Side-chain swaps in an antibody Fv against an HTH iclR-type protein

The target is an HTH iclR-type domain-containing protein from the TACK group, or possibly one domain of it.

Target sequence: MLIFRFFDMSDEAKIVEILKQNPAGLGTMQIVKLSGLKRAQVSRILEELVSKGVVVKKTKGCRVTYVVKE

Starting Fv, numbered sequentially along each chain: VH: EVQLVQSGGGLVKPGGSLRLSCAASGIYIYLYKMSWVRQAPGKGLEWVSVISSSGSTYYADSVKGRFTISRDNSKNTLYLQMNSLRAEDTAVYYCARDKSVSSGNVILAYWGQGTLVTVSS VL: DIQMTQSPSSLSASVGDRVTITCRASQSVSNNLNWYQQKPGKAPKLLIYAASTLQSGVPSRFSGSGSETEFTLTISSLHPDDFATYYCQQLSESGTVTFGQGTKVEIK

Co-folded model of the target and the binder:
């Protein structure tokens, strides 16, 4: 059985993959925990992904979650 | 909808150079693996190269050292620089975008229309 | 390098026939095996990925099975639109992508 070393992913792609695996949405700190990236970096990437229309930011009261735009 | 529009093909003499372009629309390519696949006339598909979302590049042995895959994320465009061309490089060249951002596979879900490169004296 | 061998290289079949195409890898590829359809003058079209998962918009008469080294694409009842060349494709440990040599399905 081969042990594959697959392709590197950018930090942006990692966050998109995490969100695709969690279609109900995730908050910033959940993404930080799952990605292993620093909070400031996750926040910056999420803002960029939202501005590009890749990710949708959803707000319900004080809870904020992110989902991949279908 | 995702569309991949190719350009840059043509006739070139052995030893020459050519750059292929693949302009994407409908989605940003910077998140995805992008591939080049070629097909010699009457022959099967042969993978040429892939570039990861982080910019790492991988090549088939037959083109290593002669071809360079690259992309310009600001123009949403993938390139293949082909140097030291040989007759056996004659083929239709396809660009393709991966289905997902995943690192663990290559699943070529979206394809350009193909560009003919002919290497002949 | 992992070698991919498709069988048969070509076949003749009639509309309504069940068609089976086999792809063998020289080493295990787990389920990292995809199937493509290509018609003359056209780009390939993804049919099946991850050995058995049907791509969106692909008719349910197409199915995939297998794992490790042996994989099968099945068309349960051949339609006129299915006369084409079919390729399997895998990803190697080194990041090298390999296609099988193709199987041409022709009208009988």
């Amino acid at each position: 059985m081969l042990i594959f070393r697959f392709f590197d992913m950018s930090d942006e792609a990692k966050i998109v993959e995490i969100l695709k695996q969690n279609p109900a949405g995730l908050g910033t700190m959940q993404i930080v925990k799952l990605s292993g990236l620093k909070r400031a970096q996750v926040s910056r990437i999420l803002e960029e992904l939202v501005s590009k229309g890749v990710v949708v930011k959803k707000t319900k009261g004080c809870r904020v979650t992110y989902v991949v735009k279908e | 909808e995702v569309q991949l529009v190719q350009s840059g093909g043509g006739l070139v003499k052995p030893g020459g150079s050519l750059r292929l372009s693949c302009a994407a629309s409908g989605i940003y390519i910077y998140l995805y693996k992008m591939s080049w696949v070629r097909q010699a006339p009457g022959k099967g598909l042969e993978w040429v190269s892939v570039i990861s979302s982080s910019g790492s590049t991988y090549y088939a042995d037959s083109v290593k050292g002669r071809f360079t895959i690259s992309r310009d994320n600001s123009k949403n465009t993938l390139y293949l620089q082909m140097n030291s061309l040989r007759a056996e490089d004659t083929a239709v060249y396809y660009c393709a975008r991966d289905k997902s951002v995943s690192s663990g596979n290559v699943i070529l879900a979206y394809w350009g229309q193909g560009t003919l490169v002919t290497v002949s004296s | 390098d992992i070698q991919m061998t498709q069988s048969p290289s070509s076949l003749s079949a009639s509309v309504g026939d069940r068609v089976t195409i086999t792809c063998r890898a020289s080493q295990s590829v787990s389920n990292n095996l995809n199937w493509y359809q290509q018609k003359p003058g056209k780009a390939p079209k993804l049919l099946i990925y991850a050995a058995s998962t049907l791509q969106s918009g692909v008719p349910s008469r197409f199915s995939g099975s297998g794992s490790e080294t042996e994989f099968t694409l099945t068309i349960s009842s051949l339609h006129p639109d299915d006369f084409a060349t079919y390729y399997c494709q895998q990803l190697s440990e080194s990041g090298t992508v390999t296609f099988g040599q193709g199987t041409k399905v022709e009208i009988k």

All structures and outcomes here come from computed predictions of the binding interface, not from measurements.

Trial 1. The swap is E to R at light position 93, in CDR-L3, where the glutamate rests against target F4. The variant's predicted binding parallels that of the starting design, which remains the working design. Arginine also rests on F4, so the contact probably depends on the aliphatic stem both residues share, whatever the charge.

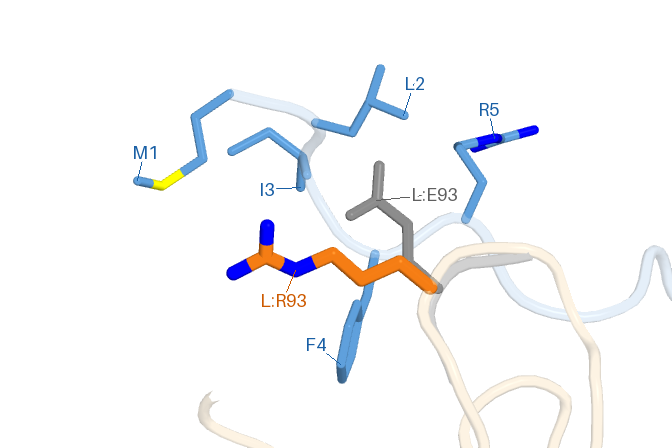
Light E to R at position 93 near target F4 and R5, with the old side chain gray, the new one orange and the target's residues blue. Throughout, dashed lines are the polar contacts of just the one model drawn; some don't hold up in repeat predictions, and the text doesn't count them.

Trial 2. Next door, S goes to N at light position 92, where the serine has no steady target contact. Predicted binding stays put, and the swap is dropped. Asparagine only grazes target F6, apparently too lightly to matter.

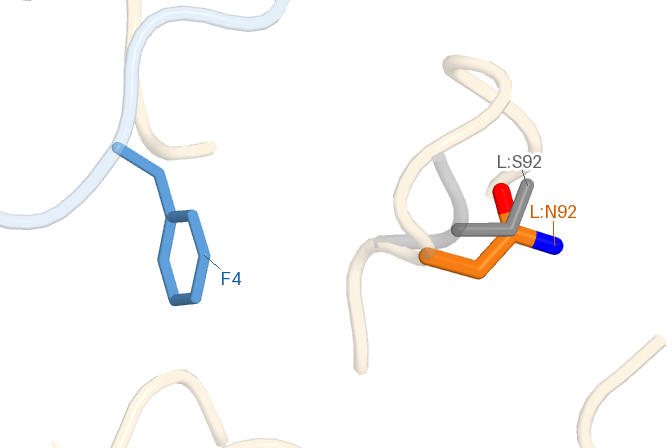
Light S to N at position 92, with target F4.

Trial 3. In CDR-H2, S goes to I at heavy position 53, replacing a hydrogen bond partner of the target S10 backbone. The variant is predicted to rank far below the working design. No reliable pose emerges, so its contacts cannot be read. A bulky, branched side chain may simply not fit so near the target's main chain.

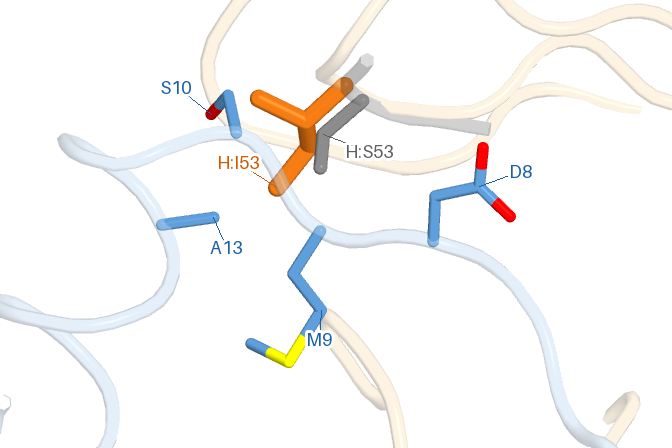
Heavy S to I at position 53, laid onto the earlier design's pose, with target D8, M9, S10 and A13.

Trial 4. The swap is G to E at heavy position 104, in CDR-H3, where the glycine just brushes target F6. It leaves predicted affinity about unchanged and is not kept. Glutamate packs against target R5 and forms a salt bridge with it, but the cost of desolvating and ordering the pair may cancel the benefit.

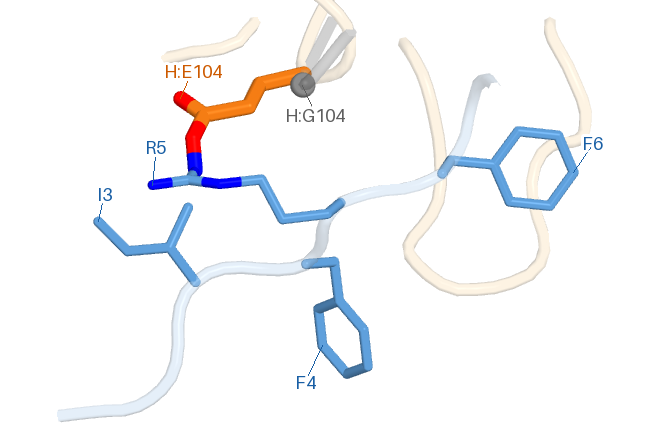
Heavy G to E at position 104, with target F4, R5 and F6.

Trial 5. In CDR-H1, Y goes to G at heavy position 28, removing a ring that lies against target K52. The variant underperforms the working design in modelled binding. Glycine makes no steady contact. Heavy Y30 and Y32 gain hydrogen bonds to target E12 and K20, respectively, but heavy L31 leaves target L49 and heavy S103 loses its backbone hydrogen bond with target F7. The ring likely helps seat the loop.

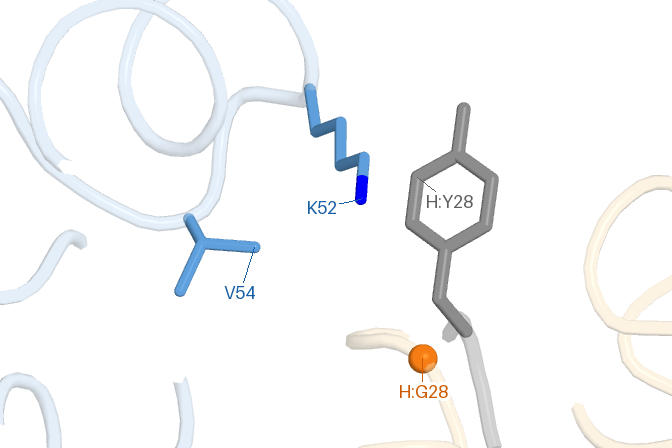
Heavy Y to G at position 28, with target K52 and V54.

Trial 6. The same tyrosine on target K52 is swapped again, Y to R at heavy position 28. Predicted binding goes down. Arginine scarcely reaches K52, a plausible result of putting two positive charges together. Heavy Y30 gains a hydrogen bond to target E12 and heavy Y58 meets target F6, while heavy L31 loses target L49 and light L91 loses F6. Length alone seems no substitute for a ring.

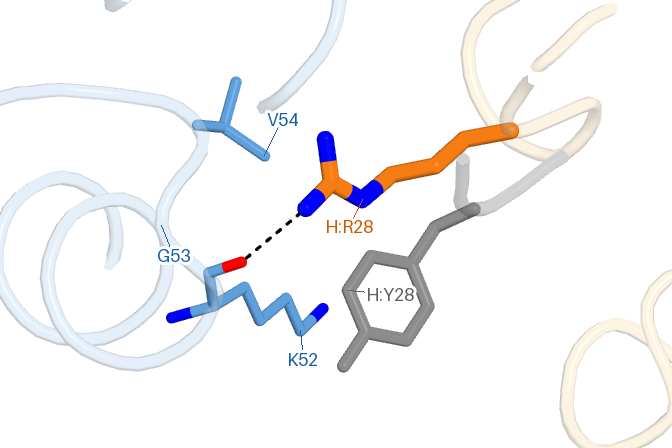
Heavy Y to R at position 28, with target K52, G53 and V54.

Trial 7. Now Y goes to W at heavy position 28, changing the ring that meets target K52. The variant likely ranks above the working design as a binder, and takes its place. Tryptophan keeps the packing and adds a hydrogen bond to the K52 backbone. The indole presumably offers the lysine a broader face while its NH reaches the carbonyl.

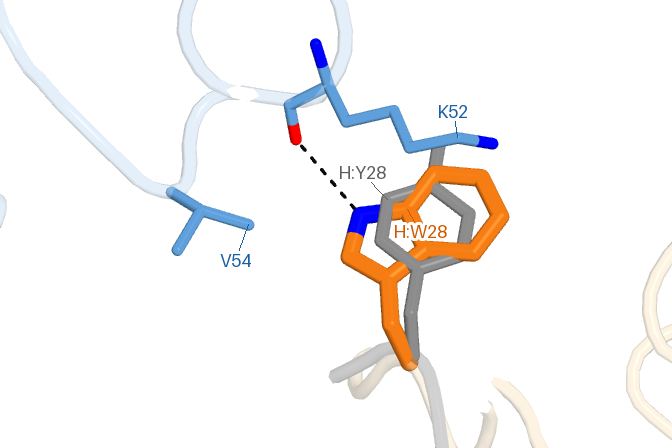
Heavy Y to W at position 28, with target K52 and V54.

Trial 8. The swap is S to T at heavy position 54, where the serine hydrogen-bonds to the target D8 backbone and packs on D8 and M9. This lowers predicted affinity. Threonine touches D8, M9 and also target S10, but both it and heavy S52 lose their bonds to the D8 backbone. The extra methyl probably crowds a close-fitting turn.

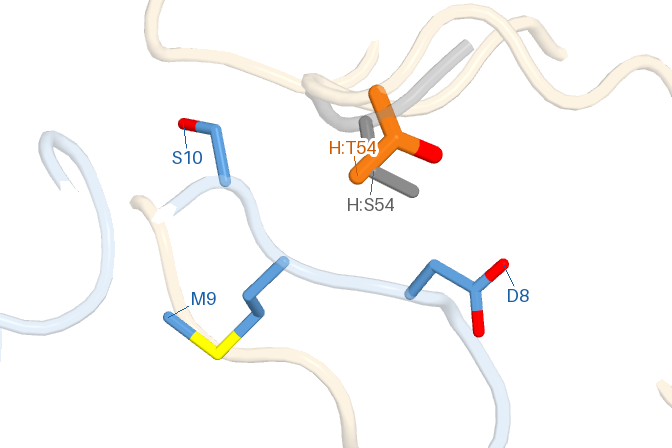
Heavy S to T at position 54, with target D8, M9 and S10.

Trial 9. In CDR-H3, N goes to Y at heavy position 105, which only skims target F7. Modelled binding matches the working design's, so asparagine stays. The tyrosine gets no better hold on F7, suggesting that this side chain points mostly away from the target.

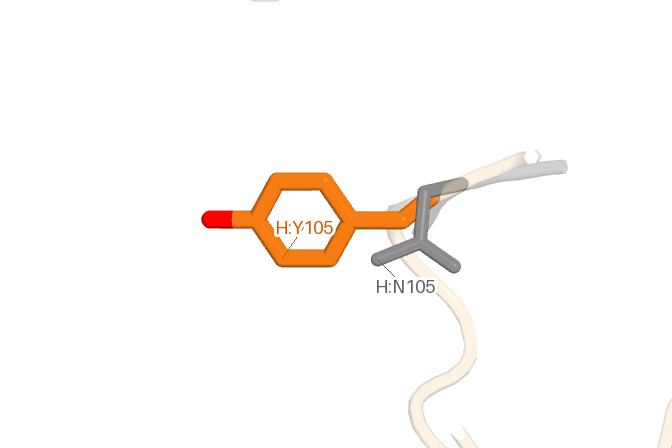
Heavy N to Y at position 105, with no target residue close enough to draw.

Trial 10. S goes to N at heavy position 53, the serine bonded to the target S10 backbone. Predicted binding falls sharply. Asparagine keeps that bond, and heavy S54 gains one to target D8. However, heavy S52 loses the D8 backbone, S54 comes off target M9, and heavy L31 comes off target V16. Taken with isoleucine, this suggests that size matters here even when the hydrogen bond survives.

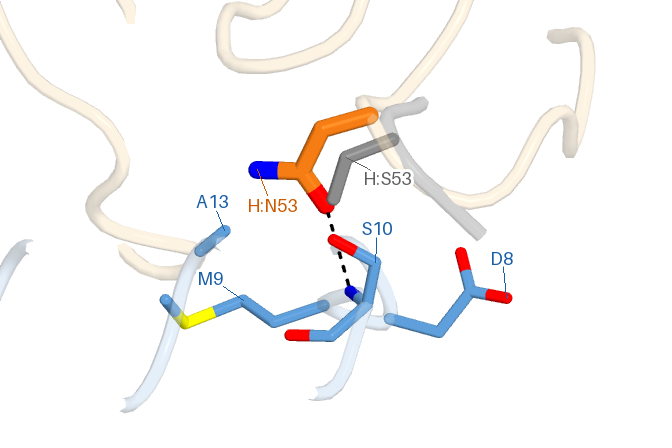
Heavy S to N at position 53, with target D8, M9, S10 and A13.

Trial 11. S to N at light position 92 returns, now alongside heavy W28, with the serine lightly touching target F6. The variant likely ranks level with the working design and is set aside. Asparagine makes the same glancing contact, consistent with a position at the rim of the interface.

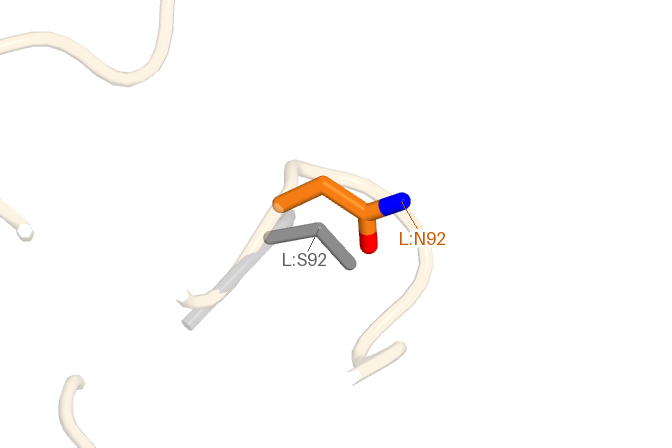
Light S to N at position 92, with no target residue near enough to show.

Trial 12. The swap is S to N at heavy position 54, where serine lies against target D8 and M9 and bonds to the D8 backbone. Expected affinity drops. Asparagine touches D8 and target S10 but gives up M9 and the hydrogen bond, and heavy S103 loses its backbone bond with target F7. A larger residue again seems to displace this stretch of the target.

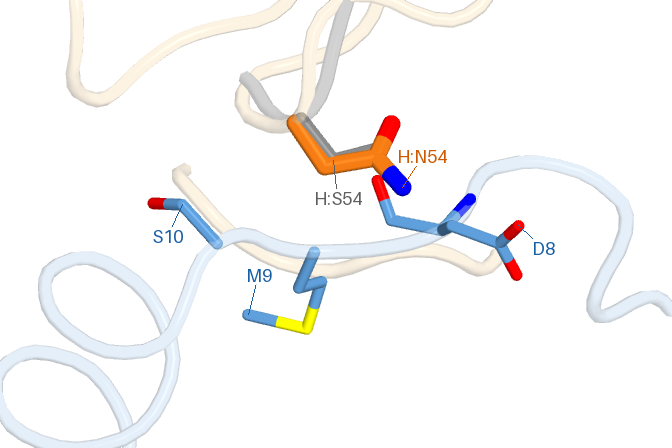
Heavy S to N at position 54, with target D8, M9 and S10.

Trial 13. S goes to N at heavy position 52, which packs on target F7 and hydrogen-bonds to the target D8 backbone. The variant's predicted binding falls short of the working design's. Asparagine keeps only a faint touch on D8, and the backbone bond between heavy S103 and F7 goes too. Heavy Y30 gains a hydrogen bond to target E48, evidently not enough to compensate. The amide is probably too big for the serine's place.

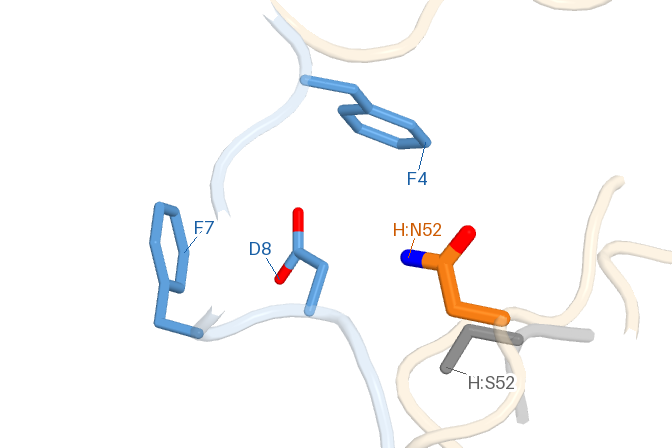
Heavy S to N at position 52, with target F4, F7 and D8.

Trial 14. The swap is S to K at light position 92, the serine that grazes target F6. Computed binding holds steady, and serine is retained. Lysine finds no lasting partner and presumably extends into solvent.

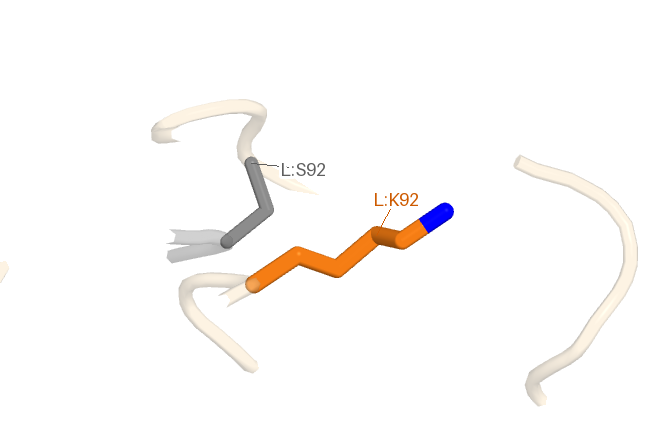
Light S to K at position 92, with no target residue within drawing range.

Trial 15. In CDR-H2, Y goes to F at heavy position 58, which packs on target F7 and hydrogen-bonds to the target F6 backbone. The variant is expected to rank alongside the working design, which keeps its tyrosine. Phenylalanine loses the bond but stays on F7, and heavy L31 picks up target A13. The ring seems to matter more than the hydroxyl.

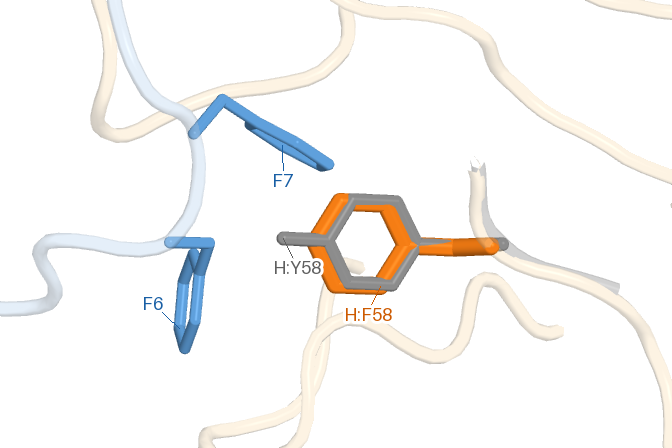
Heavy Y to F at position 58, with target F6 and F7.

Trial 16. S goes to D at heavy position 54, replacing the hydroxyl that sits by target D8 and M9 and bonds to the D8 backbone. This cuts predicted affinity heavily. Aspartate still packs on both residues, but its carboxylate lies close to that of D8, and heavy S103 loses its backbone bond with target F7. Charge repulsion on top of added bulk would explain the size of the loss.

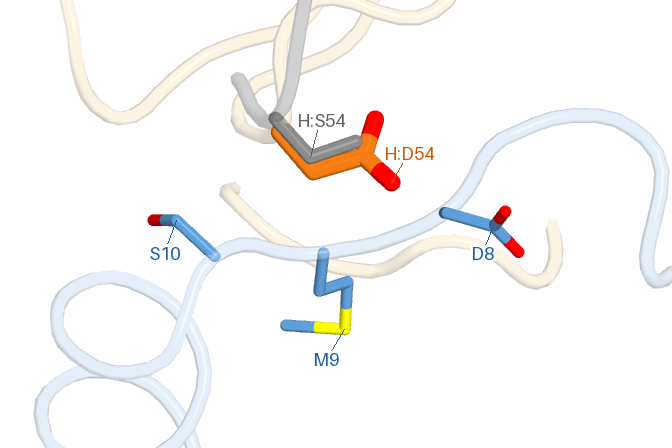
Heavy S to D at position 54, with target D8, M9 and S10.

Trial 17. The swap is S to A at heavy position 54, with the same serine contacts to target D8 and M9 at stake. The variant outperforms the working design in predicted binding and replaces it. Alanine keeps the packing without the backbone bond, while heavy S52 now packs on D8 and gains a hydrogen bond to it. The position 54 bond is therefore dispensable. Since threonine, asparagine and aspartate all did worse, small size is probably what counts.

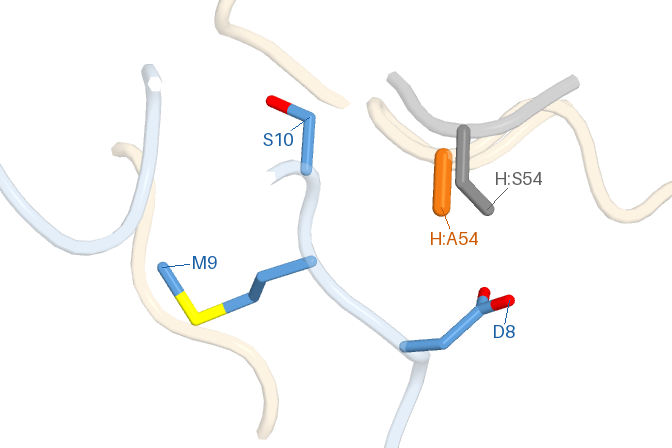
Heavy S to A at position 54, with target D8, M9 and S10.

Trial 18. In CDR-H1, Y goes to F at heavy position 30, whose ring lies against target E12 and K52. Predicted binding goes up, and the swap is kept. Phenylalanine holds both contacts and reaches target L49, while heavy L31 gains target A13. Without a hydroxyl to accommodate, the ring can probably settle closer to the nonpolar surface of the helices.

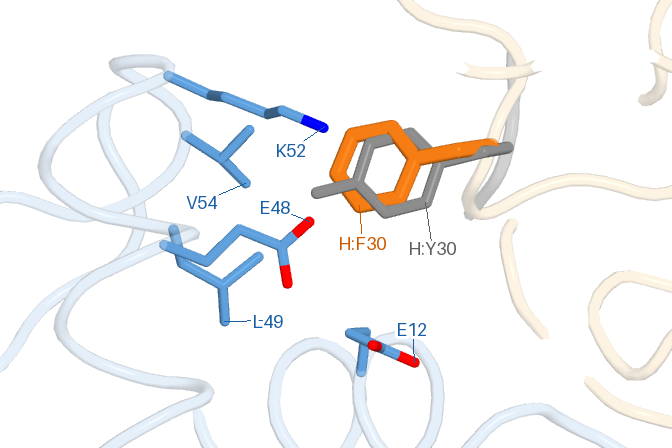
Heavy Y to F at position 30, with target E12, E48, L49, K52 and V54.

The best design overall carries heavy W28, F30 and A54, with the light chain unchanged. Its modelled interface is confident, and it is predicted to bind far better than the start.

Final sequence: VH: EVQLVQSGGGLVKPGGSLRLSCAASGIWIFLYKMSWVRQAPGKGLEWVSVISSAGSTYYADSVKGRFTISRDNSKNTLYLQMNSLRAEDTAVYYCARDKSVSSGNVILAYWGQGTLVTVSS VL: DIQMTQSPSSLSASVGDRVTITCRASQSVSNNLNWYQQKPGKAPKLLIYAASTLQSGVPSRFSGSGSETEFTLTISSLHPDDFATYYCQQLSESGTVTFGQGTKVEIK

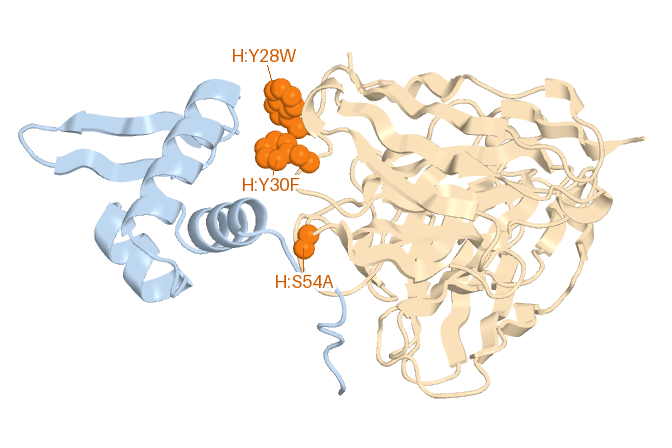
The whole final complex, with the target pale blue, the binder pale orange and the side chains that differ from the start as orange spheres.

On the target's helices, the predictions favor aromatic and nonpolar packing: tryptophan at heavy 28 against K52, and phenylalanine at heavy 30 against E12, L49 and K52. Heavy L31 and V101, never varied, extend this patch over target A13, V16, E17 and V54.

Along the target's N-terminal loop, F7 is surrounded by heavy K33, V50, Y58 and V106 and light L91, while heavy S103 pairs with the loop's backbone. Either tyrosine or phenylalanine serves at heavy 58. Against target D8 to S10, the models favor small residues: serine at heavy 52 and 53 for hydrogen bonding, supported by heavy S56, and alanine at heavy 54.

The swaps tried at light 92 and 93 and heavy 104 and 105 make little predicted difference, even with a new salt bridge. What the predictions argue against is losing the ring at heavy 28, adding bulk at heavy 52 or 54 and especially 53, and placing a negative charge beside target D8.